# Redesigning the interface of a minibinder for a DUF952 protein

The starting design is an 82-residue minibinder that lays its second helix across a surface made mostly of loops on its target, a DUF952 domain-containing protein from a Chloroflexota bacterium. The structures and binding effects described here, however reasonable, are computed rather than measured.

Target sequence: MFHITTDADWARAQAEGAYSASTRELTLAQVGFVHCAFEEQVAGVANSFFRGVAKLVVLRISIDKLNAEVRYEDLEGGNVLFPHVYGPLNLDAVVAVMALPRGRDGTFTFTVAATS

Starting design: PSRRELERFQEFIDAYAGVVERMEETQKVLEALVDEVAAADDEADEELLEALYAIRNAHAFELQDARILRGAMKRLHAELSQ

Predicted starting complex, target first:
Amino acid sequence: MFHITTDADWARAQAEGAYSASTRELTLAQVGFVHCAFEEQVAGVANSFFRGVAKLVVLRISIDKLNAEVRYEDLEGGNVLFPHVYGPLNLDAVVAVMALPRGRDGTFTFTVAATS
Amino acid sequence: PSRRELERFQEFIDAYAGVVERMEETQKVLEALVDEVAAADDEADEELLEALYAIRNAHAFELQDARILRGAMKRLHAELSQ
């Protein structure tokens, strides 16, 4: 599963030893979970919430290595499930960090190479 | 909870659904404005475009929260109605 964040928030998480920022300015304590995505959802989330934002990164997360609970929920009522992590992301669960470059029109595309 | 209380809660949920629909319409207006300014590709608009991206992204998060609250209220009403 995947999480979209900024390179600055990711750098801060590495300095602090865990990732607890939400995908917006609110903290994990205020939101209650880290909003994640399946591979096919990453571009849609980036385009819905981060259009035009430079220096995005996508964290690839191993569910097997997570300390926190993962729930697959449709909290928004769109008939689409998203993975939500109810607690901080332990950094050893982050198995890859990928740049998400901004396209010319401020949009994003995302795929992971088929060799994974 | 009383039948009347549940009916009044349902009335609020219906009203709140209207707020969400209005926010969805406004999000579309923001998207169209961003698209128009971006397509013009005019360097005089660079500061405006960056501000519009920020506004559009912030409103998208507020809409997500509103949808989540609507869903939470619907679930609570269903639970209390059993």

At the centre of the interface, binder Phe61 rests against target Thr23, Arg24, Phe49 and Phe50, and binder Asp65 forms a salt bridge with the same arginine. On one side, binder Tyr53 meets target Arg51 and Gly52. On the other, binder Gln64, Arg67 and Ile68 gather around target Glu76. Each step changes the best binder so far, called the parent.

## Step 1. Tyr53Ile/Phe61Asp/Asp65Ser

Tyr53Ile/Phe61Asp/Asp65Ser is predicted to weaken binding greatly. The variant cannot be placed reliably on the target, so its contacts are unknown. It gives up the aromatic rings at 53 and 61 along with the charge that pairs with target Arg24, and the costs of these losses cannot be separated.

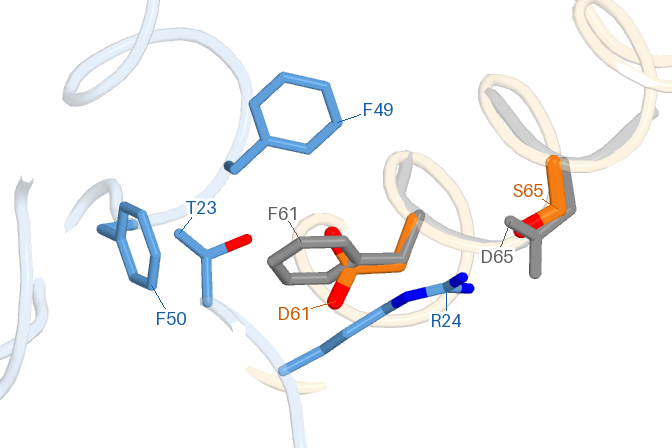
Phe61Asp and Asp65Ser are laid onto the parent's pose near target Thr23, Arg24, Phe49 and Phe50, with old side chains gray, new ones orange and target residues blue. Throughout, dashed lines are the polar contacts of just the one model drawn; only those that persist from model to model count as bonds in the text.

## Step 2. Phe61Gln

With Phe61Gln alone, the modelled interaction gets weaker. Whereas the ring lies against target Thr23, Arg24, Phe49 and Phe50, glutamine only grazes Arg24 and Phe49. A flexible polar side chain is probably a poor replacement for a broad nonpolar face among these aromatic neighbours.

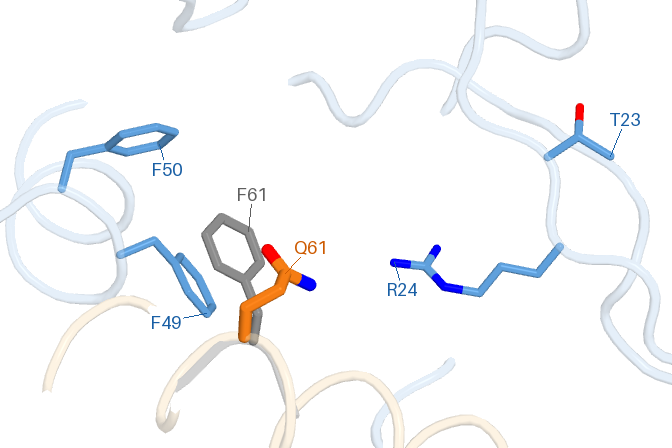
Phe61Gln is shown with target Thr23, Arg24, Phe49 and Phe50.

## Step 3. Glu50Gln/Arg56Leu

Glu50Gln/Arg56Leu is expected to leave affinity about the same, and the parent stays. Binder position 50 remains at the fringe of the interface. Leu56 keeps contact with target Arg51 but lacks the arginine's hydrogen bonds to the backbone of target Asn47 and Ser48, which suggests that those bonds bring little net benefit.

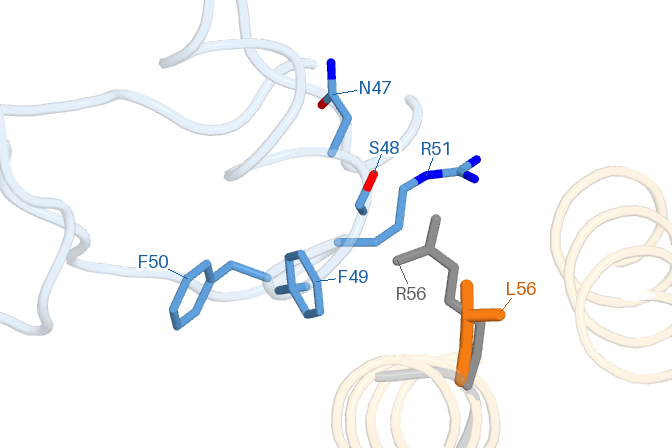
Arg56Leu appears beside target residues Asn47 through Arg51.

## Step 4. Phe61Leu

Phe61Leu is expected to reduce affinity. Of the ring's target partners, leucine retains only Phe49, and binder Ile68 also loses contact with target Glu76. Taken with step 2, this implies that hydrophobicity is not enough at position 61: the size and flat shape of the ring seem to matter too.

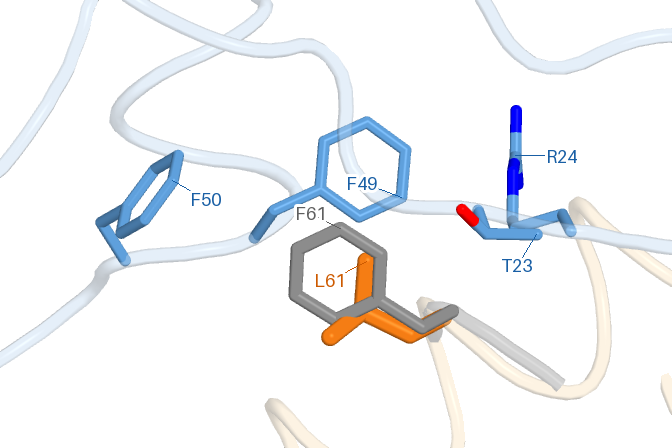
Phe61Leu is drawn among target Thr23, Arg24, Phe49 and Phe50.

## Step 5. Asp35Leu/Tyr53Phe/Arg67Glu

The modelled interaction gets much weaker with Asp35Leu/Tyr53Phe/Arg67Glu, and no dependable binding arrangement emerges. Leu35 cannot form the parent's salt bridge from the first helix to target Arg51, Phe53 lacks the tyrosine hydroxyl, and Glu67 would put a negative charge beside target Glu76. Any of these could contribute.

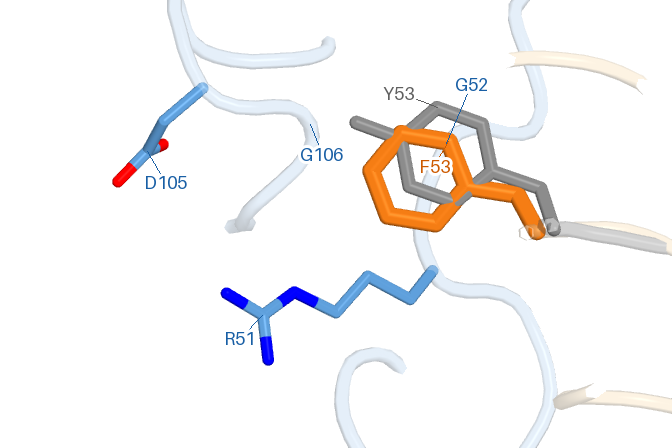
Tyr53Phe is shown with target Arg51, Gly52, Asp105 and Gly106.

## Step 6. Ala38Ile/Arg56Ala/Gly71Met

Ala38Ile/Arg56Ala/Gly71Met is predicted to strengthen binding, and this variant becomes the parent. In the binder's first helix, Ile38 reaches target Asp105, whereas alanine only brushed target Arg51. In the second, Met71 lies along target Leu75, Glu76 and Gly77, a loop that glycine hardly reached. Ala56 gives up the arginine's contacts. Added packing at both edges plausibly outweighs that loss, although no single change can be credited.

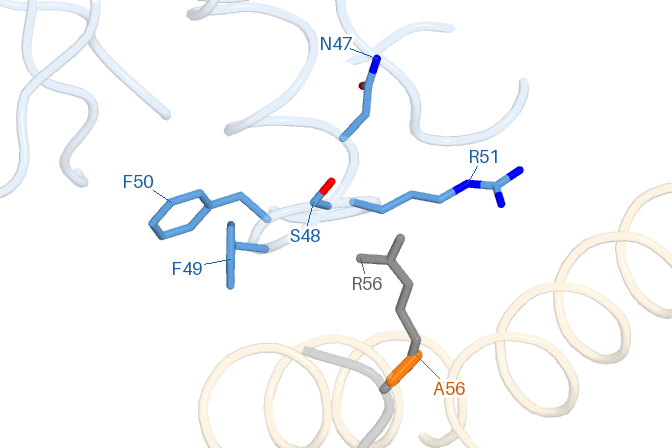
Arg56Ala is shown opposite target residues Asn47 through Arg51.

## Step 7. Asp65Phe

Asp65Phe is expected to reduce affinity relative to the new parent. The ring finds target Leu26 and Val31, but the salt bridge to target Arg24 disappears, as does a hydrogen bond from binder Arg70 to the backbone of target Glu76. The new nonpolar contacts apparently do not repay the lost polar ones.

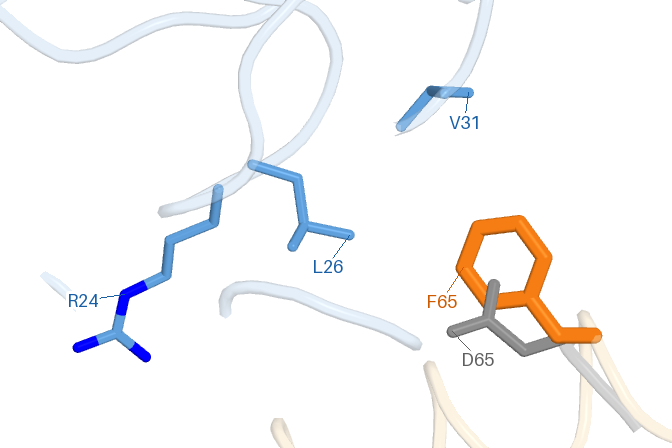
Asp65Phe appears with target Arg24, Leu26 and Val31.

## Step 8. Arg67Asn

Arg67Asn leaves predicted binding essentially unchanged and is not carried forward. Asparagine still rests against target Glu76, but without the salt bridge that arginine makes in this parent. That charge pair seems dispensable, perhaps because water competes well for both partners.

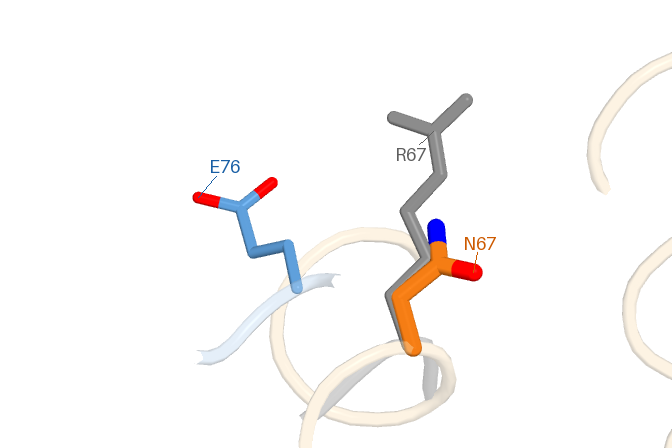
Arg67Asn is drawn beside target Glu76.

## Step 9. Gln64Met

Gln64Met is expected to enhance affinity and joins the parent. Both side chains lie against target Phe49 and Glu76, but methionine gives up the hydrogen bond to Glu76, and binder Arg70 loses its bond to that residue's backbone. A likely explanation is that methionine suits the neighbouring aromatic ring and costs less to remove from water than an amide does.

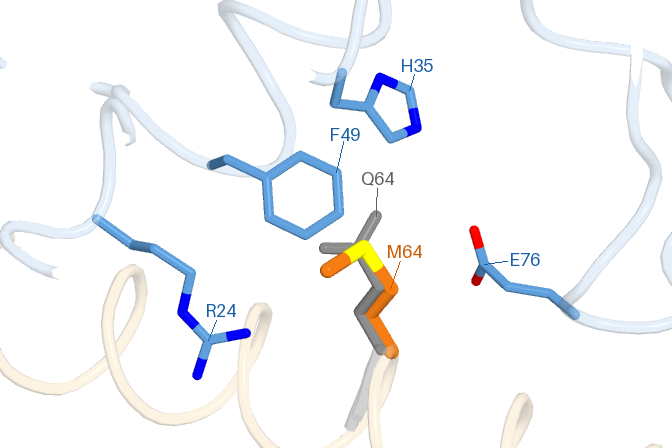
Gln64Met is shown among target Arg24, His35, Phe49 and Glu76.

## Step 10. Ile38Ala/Tyr53Leu

With Ile38Ala/Tyr53Leu, the modelled interaction gets weaker. Ala38 no longer reaches target Asp105, while Leu53 keeps target Arg51 but loses Gly52. Both changes thin the packing on the same side of the interface, so either or both may be responsible.

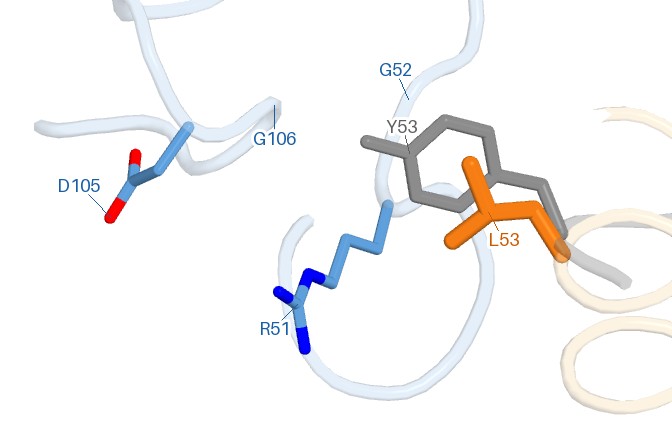
Tyr53Leu appears with target Arg51, Gly52, Asp105 and Gly106.

## Step 11. Gln27His/Met71Asn

Gln27His/Met71Asn is predicted to weaken binding. Neither residue at binder position 27 makes lasting contact with the target. Asn71 exchanges methionine's packing against target Glu76 and Gly77 for hydrogen bonds to the backbone of Leu75 and Glu76, and binder Arg75 loses its bond to the backbone of target Asp74. Position 71 is therefore the likelier cause.

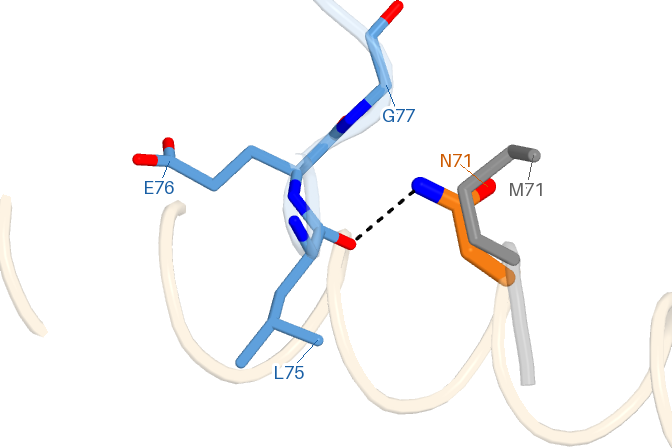
Met71Asn is shown against target Leu75, Glu76 and Gly77.

## Step 12. Ala56Asn/Met71Asn

Ala56Asn/Met71Asn is expected to reduce affinity. Asn56 only skims target Ser48 and Arg51, while Asn71 repeats the exchange of step 11, again with loss of the binder's Arg75 hydrogen bond. The same outcome with a different accompanying change supports the inference that this target loop favors methionine's long nonpolar side chain over a short amide.

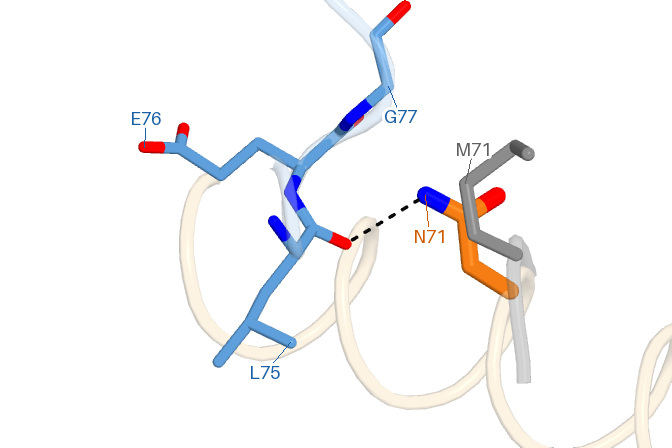
Met71Asn in this variant is drawn with target Leu75, Glu76 and Gly77.

## Step 13. Asp45Leu/Ala56Asn

With Asp45Leu/Ala56Asn, the modelled interaction gets stronger, and both changes are kept. Position 45, in a binder loop, has no persistent target contact before or after. Asn56 gains only a light touch on target Ser48 and Arg51, and binder Arg67 loses its salt bridge to target Glu76. These contacts do not explain the gain.

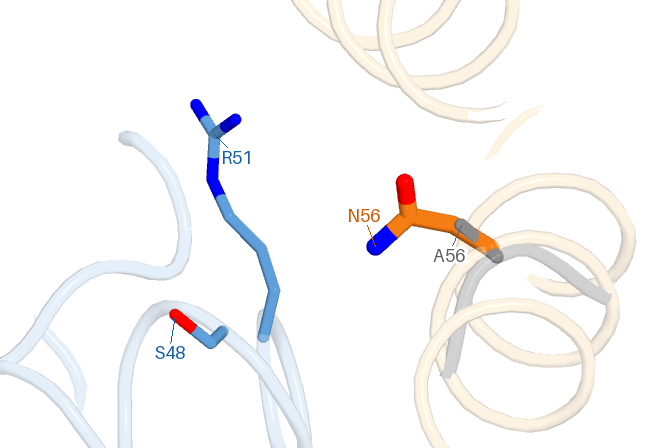
Ala56Asn appears near target Ser48 and Arg51.

## Step 14. Glu31Asp/Met64Val/Met71Tyr

Glu31Asp/Met64Val/Met71Tyr is predicted to weaken binding. Position 31 stays marginal, and the shorter Val64 misses target Arg24, which Met64 reaches in this parent. Tyr71 covers the same loop as methionine, but binder Arg75 loses its hydrogen bond to target Asp74. These losses seem to outweigh a new contact between binder Val34 and target Arg51 and the return of binder Arg67's salt bridge.

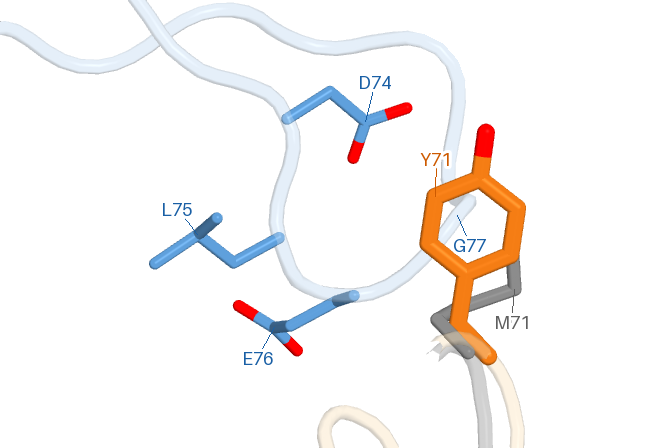
Met71Tyr is shown along target residues Asp74 through Gly77.

## Step 15. Tyr53Thr/Ile68Tyr/Arg70His

Tyr53Thr/Ile68Tyr/Arg70His is expected to reduce affinity sharply, and the binder's placement becomes uncertain. Thr53 may be too short to cover target Arg51 and Gly52, and Tyr68 may be too bulky for isoleucine's place against target Leu75 and Glu76. Binder Arg70 is peripheral in the parent, but its replacement cannot be ruled out as a cause.

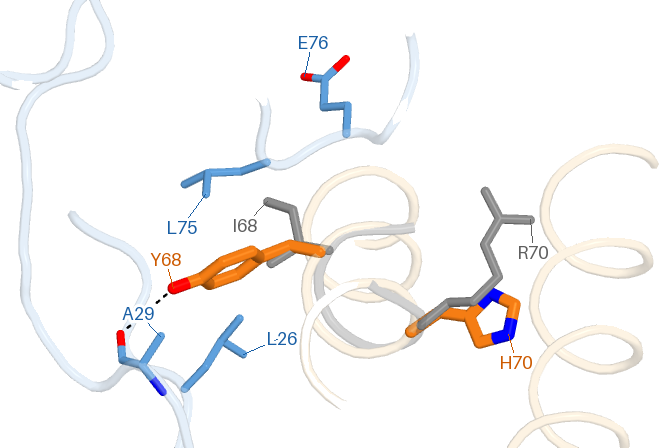
Ile68Tyr and Arg70His are drawn with target Leu26, Ala29, Leu75 and Glu76.

## Step 16. Met64Phe

Met64Phe makes the modelled interaction much weaker. The ring keeps target Phe49 and Glu76 and trades Arg24 for Phe33 and His35, but the binder shifts. Its Ile68 loses target Glu76, and its Met71 loses both Glu76 and Gly77. The rigid ring probably fits only by displacing the helix from this loop.

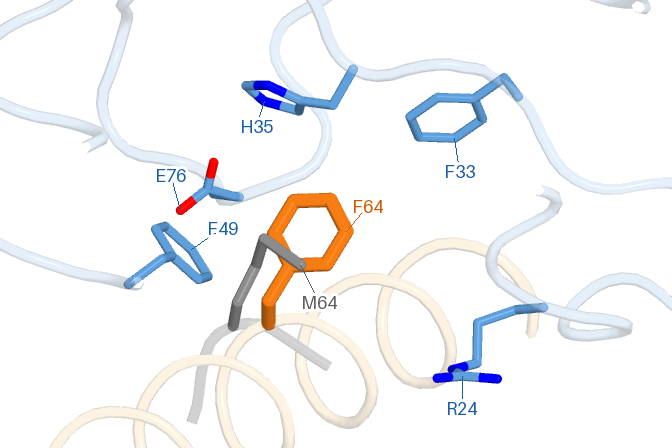
Met64Phe is shown among target Arg24, Phe33, His35, Phe49 and Glu76.

## Step 17. Asp65Asn

Asp65Asn is predicted to weaken binding. Asparagine loses the salt bridge to target Arg24 and makes only glancing contact with target Leu26. Because it is nearly the size of aspartate, this change points more clearly than step 7 to the value of the negative charge.

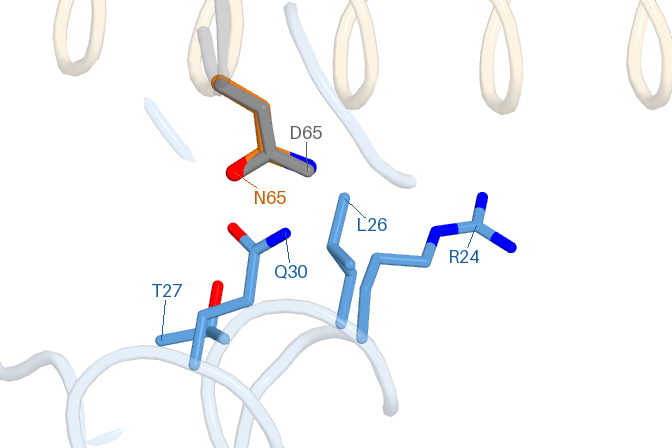
Asp65Asn appears with target Arg24, Leu26, Thr27 and Gln30.

## The resulting design

The best design is that of step 13, which carries Ala38Ile/Asp45Leu/Arg56Asn/Gln64Met/Gly71Met relative to the start. It is predicted to bind far more strongly than the starting design, and its interface is modelled with confidence.

Final design: PSRRELERFQEFIDAYAGVVERMEETQKVLEALVDEVIAADDEALEELLEALYAINNAHAFELMDARILRMAMKRLHAELSQ

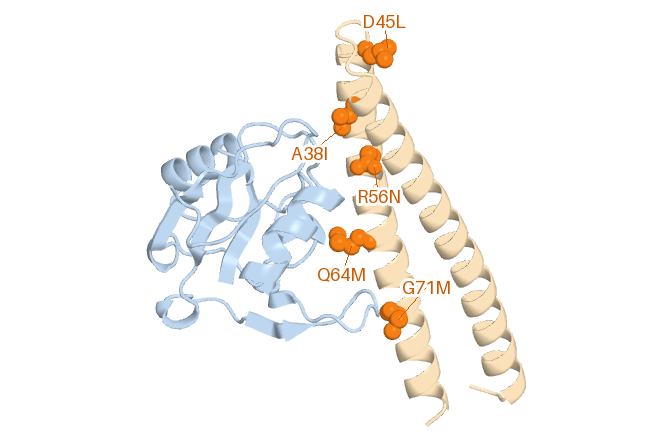
The final complex is shown with the target pale blue, the binder pale orange and side chains that differ from the start as orange spheres.

## What this target wants from a binder

The predictions favor a helix whose central positions offer distinct chemistries: phenylalanine at 61 against target Phe49 and Phe50, flexible nonpolar methionine at 64 against target Phe49 and Glu76, and negatively charged aspartate at 65 opposite target Arg24. Single changes support each of these choices.

At the edges, they favor Tyr53 over target Arg51 and Gly52, Ile38 against target Asp105, and Met71 along the target loop from Leu75 to Gly77, although this evidence comes only from combined changes. Binder positions 56 and 67 appear more tolerant, with neither needing arginine, but an acid at 67 remains suspect.

The predictions argue against replacing the ring at 61 with a smaller side chain, removing the charge at 65 or putting a bulky ring at 64. Trading packing for hydrogen bonds at 71 is probably also best avoided.